User: The target is an HNH endonuclease signature motif containing protein from Corynebacterium variabile, possibly a single domain of it: SVADLVRCLPDWETVLGDESEAYRFPTMQRAAMEGRDGHCRFPGCDIPADRCEHDHIVNSWHTSPDSDGPTSVANGMCLCRLHHALKTAGLWSAETVDAGVTVIWTGPAGVIAVTEADGPLSPARAGPDI

The starting binder is this nanobody: QVQLQESGGGLVQSGGSLRLSCAASRNISDMVWMGWYRQAPGNQRELVASILSSGSTRYVDSVKGRFTISRDIAENTVYLQMNSLNPEDTAVYYCKGVFPEEGRLRHYWGKGTQVTVSS

Predicted structure:
């Protein structure tokens, strides 16, 4: 279960706070994002997080020279291939105010939508048990 | 340009209650997100409670059941009701708001209000 996997991790708070120098998210950061997110973080999408790509909320300098978004769980989110492509193309943009628990999306014509992390490890859920 | 003004801070004994107010200089009916942060000396600023445009509320574990965030759109004000206070709640409390402005999101901070909980 997810709870069993969390017990096997090193310090969970350390995993949540770690920043990697690499562009790719390490395996433990990926697991943490998947447990937090539950599914694609785009509003209304239900593609399971374990079938999603792992994206930087604020772009990394590896892909955007004027941006320095860290490779961390707090700056990462799960996106399905379609919605990841929309963000990469700049048609939708995302930001967080609380380390990825809330993601605020801005789209064409100034459309704004908000998603909350809904996975079993999300701080937004009381007593996750999956 | 938006101004957020906190009030309601002060000195209170352990077990007591305070209600913080964050009055906005604009209509808050179009807020995207508003929240309360706190910062104790020597610590990083931490989110305590937040409220979304939908009315959905969130709290950090250390304050769940004791603190309640709410809003009054008619008064352009967000509140933080703090009950069962303990000395670890001592901090400067800041209000933050996120609002839409011409296709962008604008972030605003209040200047803070001191809360001191004595034993």
């Amino acid at each position: 279960s997810v709870a069993d996997l969390v017990r096997c991790l090193p310090d969970w708070e350390t995993v949540l706070g770690d920043e990697s120098e690499a562009y790719r998210f390490p395996t433990m950061q990926r697991a943490a994002m998947e447990g937090r997110d539950g599914h694609c973080r785009f509003p209304g999408c239900d593609i399971p997080a374990d079938r999603c790509e792992h994206d930087h909320i604020v772009n990394s300098w590896h892909t955007s020279p004027d941006s320095d978004g860290p490779t961390s769980v707090a700056n990462g989110m799960c996106l399905c291939r379609l919605h990841h492509a929309l963000k990469t193309a700049g048609l939708w943009s995302a930001e967080t105010v609380d380390a990825g628990v809330t993601v605020i999306w801005t789209g064409p014509a100034g459309v704004i939508a908000v998603t909350e992390a809904d996975g079993p490890l999300s701080p937004a859920r009381a007593g996750p048990d999956i | 340009q938006v101004q957020l003004q906190e009030s309601g801070g002060g000195l209170v004994q352990s077990g007591g209650s305070l209600r913080l107010s964050c009055a906005a200089s604009r209509n808050i009916s179009d807020m995207v997100w508003m929240g309360w942060y706190r910062q104790a000396p020597g610590n990083q600023r931490e989110l305590v409670a937040s409220i979304l445009s939908s009315g959905s509320t969130r709290y950090v574990d250390s304050v769940k059941g004791r603190f309640t965030i709410s809003r009054d759109i008619a008064e352009n004000t967000v509140y933080l009701q703090m009950n069962s206070l303990n000395p670890e709640d001592t901090a400067v409390y800041y209000c933050k708001g996120v609002f839409p402005e011409e296709g962008r999101l604008r972030h605003y901070w209040g200047k803070g209000t001191q809360v001191t909980v004595s034993s």

Where does it sit?

Advisor: All the structures and binding outcomes here are predictions from modelled interfaces, not measurements. Numbering is sequential along each chain, with no antibody scheme.

The site is a patch of strands and neighboring loops. In CDR1, the binder's Val32 packs on target Ile104 and Ile112, and its Trp33 on target Val97, whose backbone hydrogen-bonds to the binder's framework Tyr37. In CDR2, Leu52 rests on target Val114 and Glu116, while Arg58 forms a salt bridge with that glutamate. In CDR3, Pro100 and Leu105 pack against target Ile112, and His107 hydrogen-bonds to target Glu95.

User: With Val32Met and Trp33Asn in CDR1, is the binder predicted to attach better than before?

Advisor: No, far less well. The mutant cannot be placed reliably on the target. Both original residues cover hydrophobic target side chains. Methionine may be too long for its spot, or asparagine too small and polar to cover target Val97, but their effects cannot be separated.

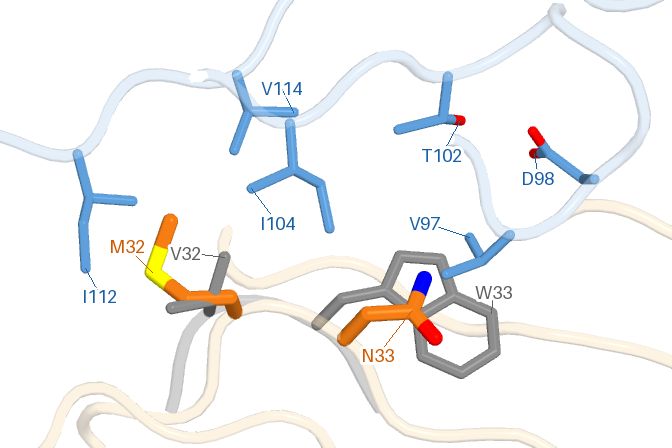
Val32Met and Trp33Asn near target Val97, Ile104 and Ile112, with old side chains in gray, new ones in orange and target residues in blue. The close-ups each come from a single predicted structure, whose polar contacts are dashed; the description keeps to bonds found in a majority of the models.

User: Is the Leu52Val mutant, in CDR2, expected to bind worse?

Advisor: No, far better, and it becomes the parent. Valine keeps the packing on target Val114 but no longer leans on Glu116. The binder's Trp33 gains packing on target Thr102, and its Arg58 a hydrogen bond to the backbone of target Ala117. The shorter side chain probably lets its neighbors settle closer while preserving the hydrophobic contact.

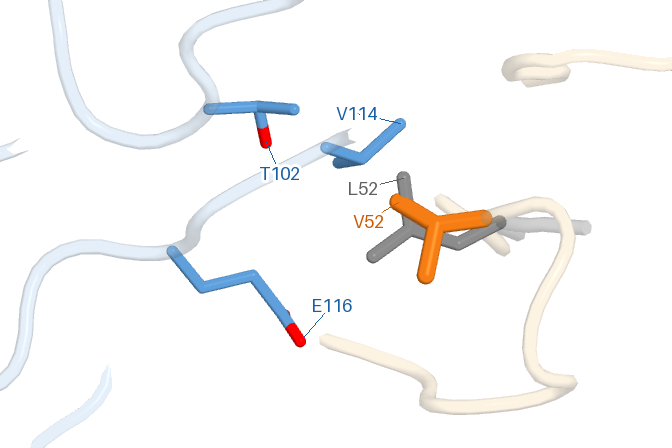
Leu52Val beside target Thr102, Val114 and Glu116.

User: Is Gly103Asp in CDR3 a predicted upgrade over the parent?

Advisor: No, it's a large downgrade. The glycine only grazes target Thr106, and the mutant has no dependable pose, so contacts explain little. The loop may need a backbone shape that glycine adopts more easily.

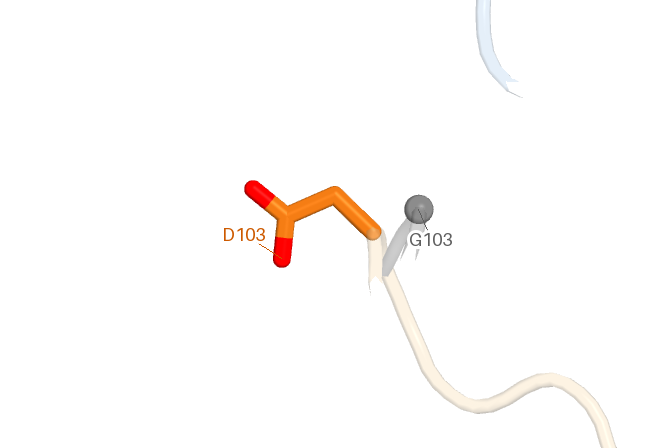
Gly103Asp, with no target residue near enough to draw.

User: Does Val52Gly make the binder attach better in the model?

Advisor: No, far less well. Valine packs on target Val114, whereas glycine has no side chain to offer, and the binding position becomes uncertain. Taken with leucine, this suggests the spot needs a hydrophobic group, but a compact one.

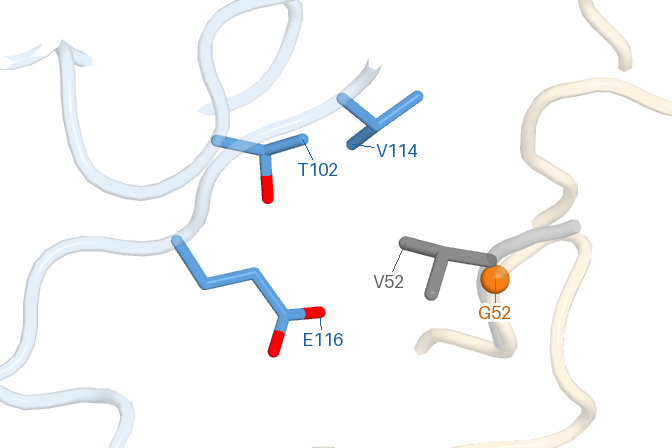
Val52Gly beside target Thr102, Val114 and Glu116.

User: Is the His107Met mutant, in CDR3, predicted to bind worse?

Advisor: Yes, far worse. Histidine hydrogen-bonds to target Glu95, and methionine cannot donate such a bond. No convincing complex emerges, plausibly because that polar anchor is gone.

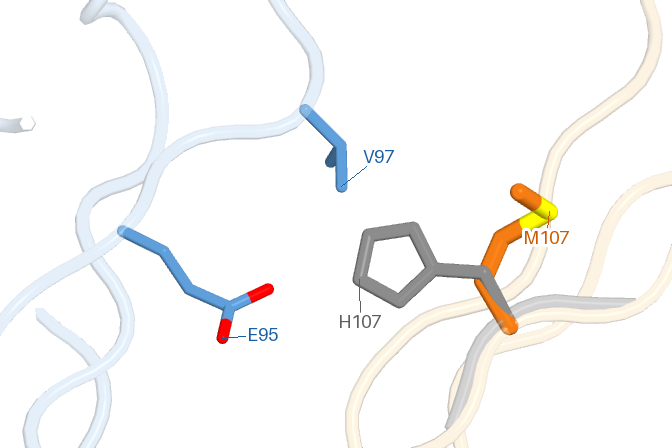
His107Met, laid onto the parent's pose, near target Glu95 and Val97.

User: Are Gly103Gln and His107Arg together a computed upgrade?

Advisor: No, they're a large downgrade, with no trustworthy pose. Arginine could in principle pair with target Glu95, but its length may not suit the geometry that histidine satisfies. The mutant also gives up the glycine near target Thr106, so either mutation could be responsible.

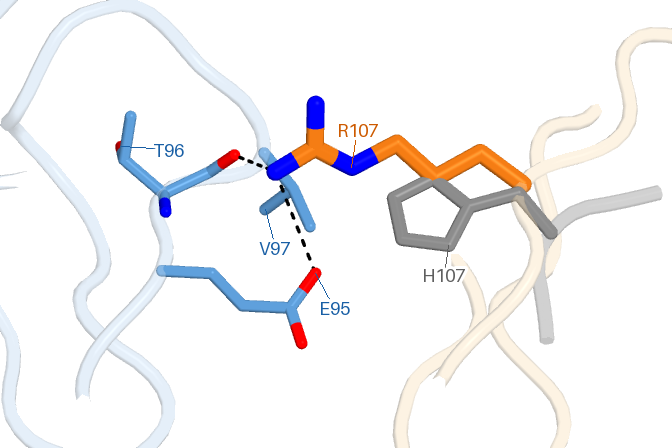
His107Arg near target Glu95, Thr96 and Val97.

User: After Ser53Gly and Ser56Arg in CDR2, is the binder expected to attach better?

Advisor: Yes, it attaches better, and this mutant is the new parent. Ser56 hydrogen-bonds to target Glu116; arginine turns that into a salt bridge and packs on both Glu116 and Ile130. Position 53 loses its faint touch on target Val114.

Nearby, the binder's Thr57 gains a backbone-to-backbone hydrogen bond with target Gly127, and its Arg58 gains a salt bridge with target Asp118 while leaving Val101. Binder Trp33 adds a hydrogen bond to target Thr102. Positive charge suits this acidic patch, though the glycine may also help by letting the loop adjust.

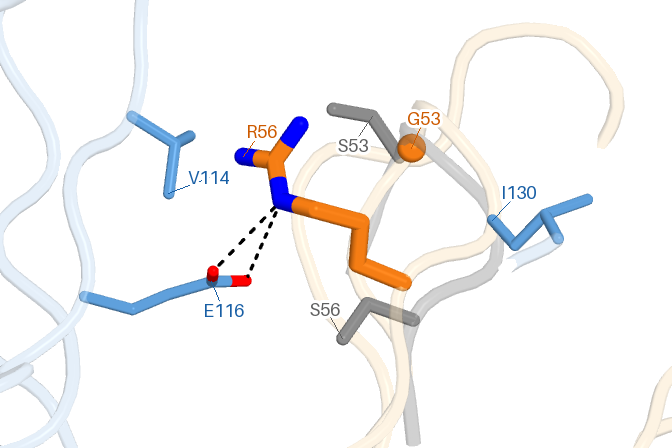
Ser56Arg and Ser53Gly near target Val114, Glu116 and Ile130.

User: Is a mutant with Trp33Tyr in CDR1 and Leu105Tyr in CDR3 modelled to bind worse?

Advisor: Yes, far worse, and its placement is unresolved. In the parent, Trp33 packs on target Val97 and Thr102 and hydrogen-bonds to Asp98 and Thr102, while Leu105 packs on target Glu95 and Ile104. Both sets of contacts are at stake, so this pair alone cannot show which tyrosine is the problem.

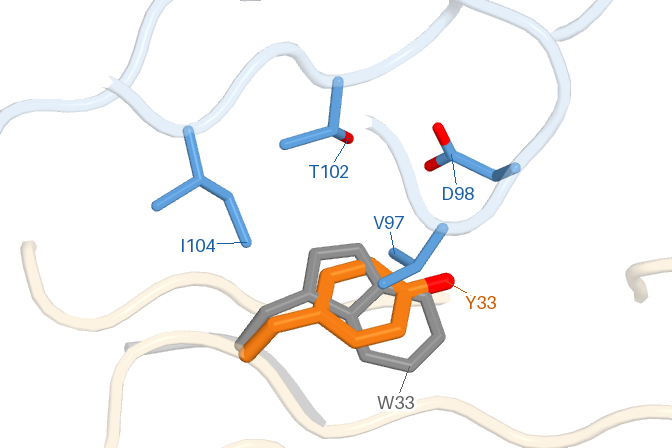
Trp33Tyr, laid onto the parent's pose, near target Val97, Asp98, Thr102 and Ile104.

User: Is Arg58Leu in CDR2, with Pro100Arg in CDR3, a predicted upgrade?

Advisor: No, it's a large downgrade. Arg58 forms salt bridges with target Glu116 and Asp118, hydrogen-bonds to the backbones of Ala117 and Ala124, and lies along the adjoining loop. Leucine retains only packing on Glu116 and Ala124. The binder's Asp61 also loses its salt bridge with target Arg125. Arg100 still packs on target Ile112 as proline does, so position 58 is the likelier cause, though it is not isolated here.

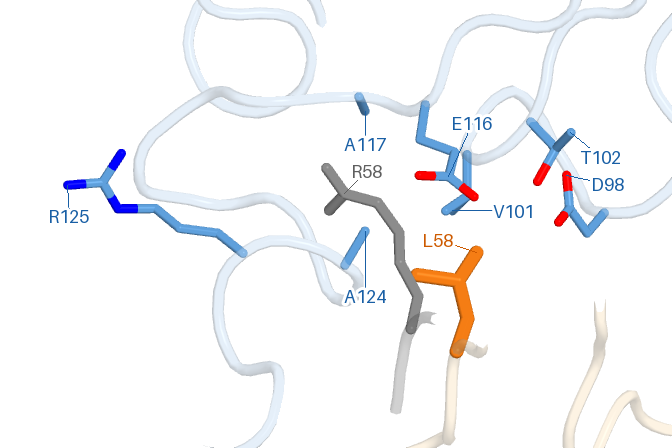
Arg58Leu among target Glu116, Ala117, Ala124 and Arg125.

User: With Thr57Arg and Arg58Trp in CDR2, does the modelled binder attach better?

Advisor: No, far less well. Tryptophan packs on target Val101 and Pro123 but makes none of arginine's polar contacts. Arg57 merely brushes target Gly127, without threonine's backbone hydrogen bond. The binder's Tyr59 and Lys64 also lose hydrogen bonds to the backbones of target Arg125 and Ala126. Together, the mutations appear to loosen the hold on this whole loop.

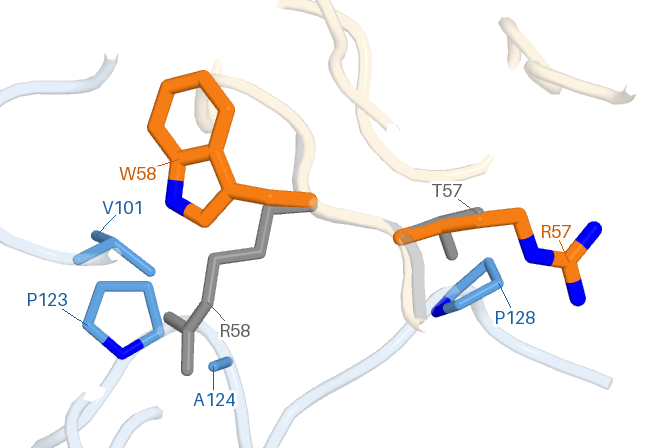
Arg58Trp and Thr57Arg near target Val101, Pro123, Ala124 and Pro128, with the parent laid onto the mutant's pose.

User: Is the mutant with Gly55Tyr in CDR2 and Leu105Phe in CDR3 expected to bind worse?

Advisor: Yes, far worse, with no reliable docking position. Gly55 has no lasting target contact, but may help its loop turn. Leu105 fits against target Glu95 and Ile104, where a rigid ring might be awkward. Both mutants with an aromatic residue at 105 fare badly, although each carries another mutation.

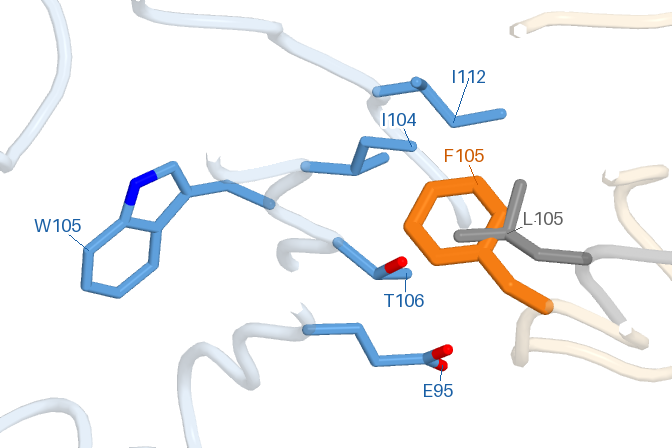
Leu105Phe near target Glu95, Ile104, Thr106 and Ile112.

User: Is Lys96Trp, at the base of CDR3, an upgrade in predicted binding?

Advisor: No, it's a large downgrade. Lysine packs on target Val97, which tryptophan hardly reaches despite its size. The binder shifts, losing the Trp33 hydrogen bond to target Thr102 and the Arg58 packing on target Ala124. The broad ring probably does not fit a space suited to a slender chain.

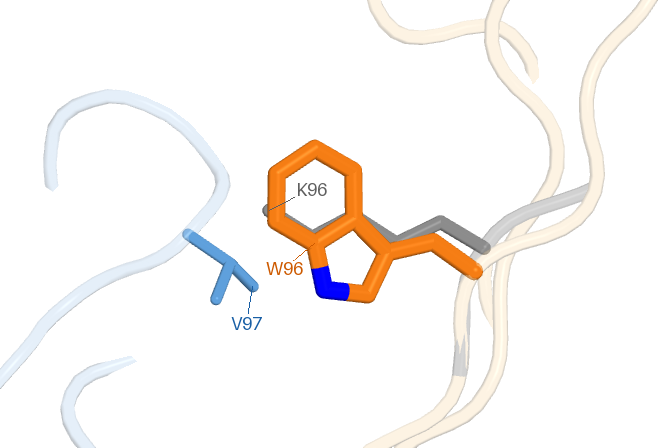
Lys96Trp beside target Val97.

User: Does Leu105Met on its own improve the computed attachment?

Advisor: No, it's about as before, so the parent keeps leucine. Methionine preserves the packing on target Glu95 and Ile104 and reaches Ile112, while the binder's Asp61 loses its salt bridge with target Arg125. A flexible hydrophobic chain of similar size seems acceptable here.

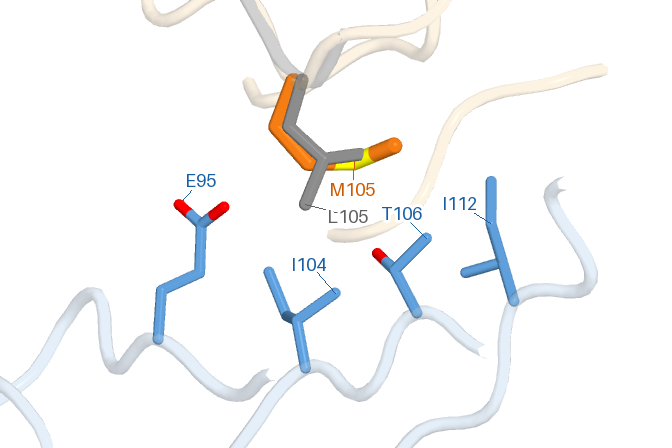
Leu105Met near target Glu95, Ile104, Thr106 and Ile112.

User: Is the mutant with Ser54Pro in CDR2 and Val98Ile in CDR3 predicted to bind worse?

Advisor: Yes, far worse. The mutated residues' own contacts don't explain it: position 54 has no steady contact either way, and position 98 still just skims target Val97 and Ile104. The binder moves, however, and its Trp33, Tyr37 and Thr57 lose hydrogen bonds to target Thr102, Val97 and Gly127, respectively. A new salt bridge from binder Arg58 to target Asp98 does not make up for this. Proline's rigidity or isoleucine's extra bulk could cause the shift.

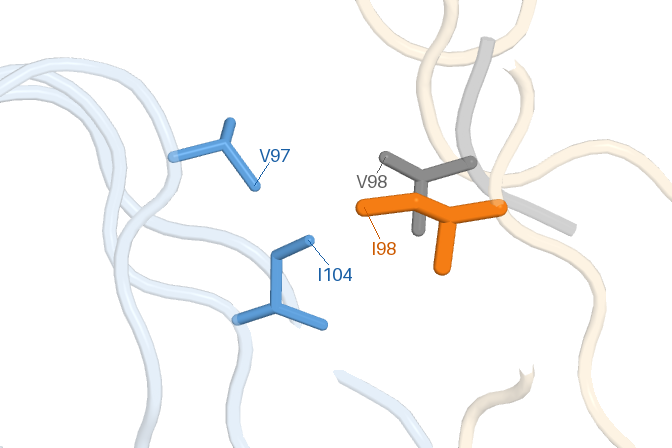
Val98Ile near target Val97 and Ile104.

User: Is Arg58His alone a modelled upgrade over the parent?

Advisor: No, it's a large downgrade. Histidine hydrogen-bonds to target Glu116 and packs on Val101 and Ala124, but arginine's salt bridges and backbone hydrogen bonds disappear. The pose shifts, taking binder Val52 off target Val114 and breaking the bond between binder Thr57 and target Gly127. This single mutation shows that position 58 matters in itself, probably through arginine's reach and charge.

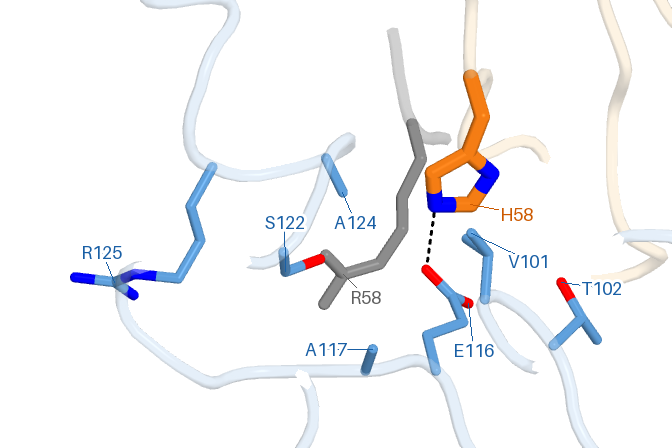
Arg58His among target Val101, Glu116, Ala117 and Ala124.

User: After Trp33Tyr in CDR1 and Lys96Met in CDR3, is the binder predicted to attach better?

Advisor: Yes, it attaches better, and this mutant becomes the parent. Tyr33 keeps the packing on target Val97 and Thr102 and the hydrogen bond to Asp98. It gives up the bond to Thr102 but adds packing on Asp98. Met96 packs on target Val97, plausibly offering lysine's slender shape without a charge beside a hydrophobic residue.

Elsewhere, binder Arg56 gains a hydrogen bond to the backbone of target Val114, and binder Val98 and Leu105 pack on target Ile104 and Ile112, respectively. Neither mutation can take sole credit. Since tyrosine can work at 33, suspicion for the earlier double-tyrosine result falls more on Leu105Tyr.

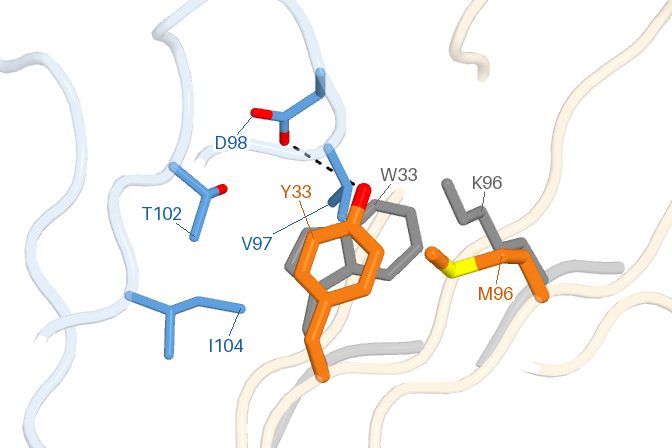
Trp33Tyr and Lys96Met near target Val97, Asp98, Thr102 and Ile104.

User: Is the mutant with Tyr59Phe in CDR2 and Arg106Gln in CDR3 expected to bind worse?

Advisor: No, about equally, and the parent stays. Phe59 keeps the backbone hydrogen bond with target Arg125 and the packing on Gly127, so the hydroxyl looks dispensable. Neither residue at 106 holds a target contact. CDR2 gains contacts with target Pro128 and Ile130, without a clear benefit.

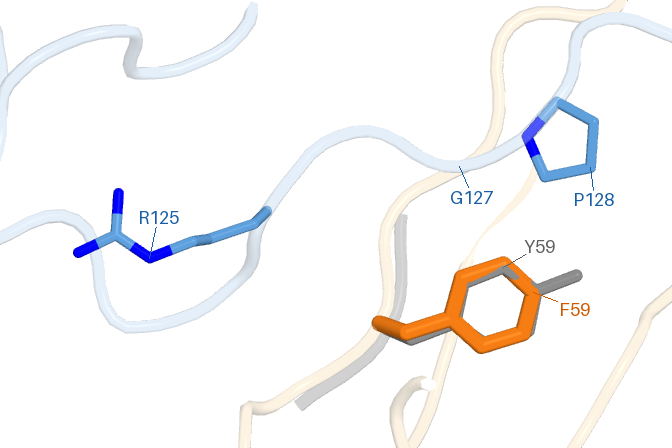
Tyr59Phe near target Arg125, Gly127 and Pro128.

User: Which design is best overall?

Advisor: The one carrying Trp33Tyr, Leu52Val, Ser53Gly, Ser56Arg and Lys96Met. It has a confidently modelled interface and is predicted to bind far better than the start: QVQLQESGGGLVQSGGSLRLSCAASRNISDMVYMGWYRQAPGNQRELVASIVGSGRTRYVDSVKGRFTISRDIAENTVYLQMNSLNPEDTAVYYCMGVFPEEGRLRHYWGKGTQVTVSS

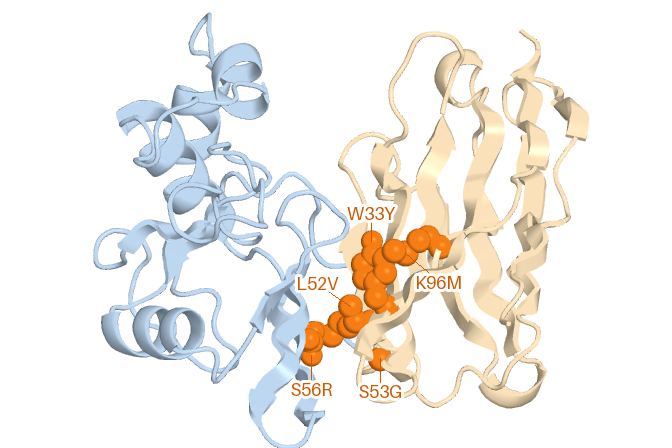
The whole final complex, with the target pale blue, the binder pale orange and side chains that differ from the start as orange spheres.

User: What does this target want from a binder?

Advisor: The predictions favor arginines at binder positions 56 and 58, facing target Glu116 and Asp118, with the clearest evidence for 58. Beside them, binder Thr57, Tyr59, Asp61 and Lys64 hold the target loop from Arg125 to Gly127, largely through its backbone.

The hydrophobic surface is predicted to prefer closely sized partners from the binder: valine at 52 against target Val114, a slender chain such as methionine at 96 against target Val97, and leucine or methionine at 105 against target Ile104 and Ile112, supported by binder Val32, Val98 and Pro100. An aromatic residue that can hydrogen-bond suits position 33, near target Asp98 and Thr102. Binder Tyr37 bonds to the backbone of target Val97, and binder His107 to target Glu95.

The predictions argue against replacing the binder's Arg58, His107 or Gly103, removing the side chain at 52, or putting tryptophan at 96. Aromatic rings at 105 and the changes tried at 32, 54, 55, 57, 98 and 100 also look risky, though these appear only alongside other mutations.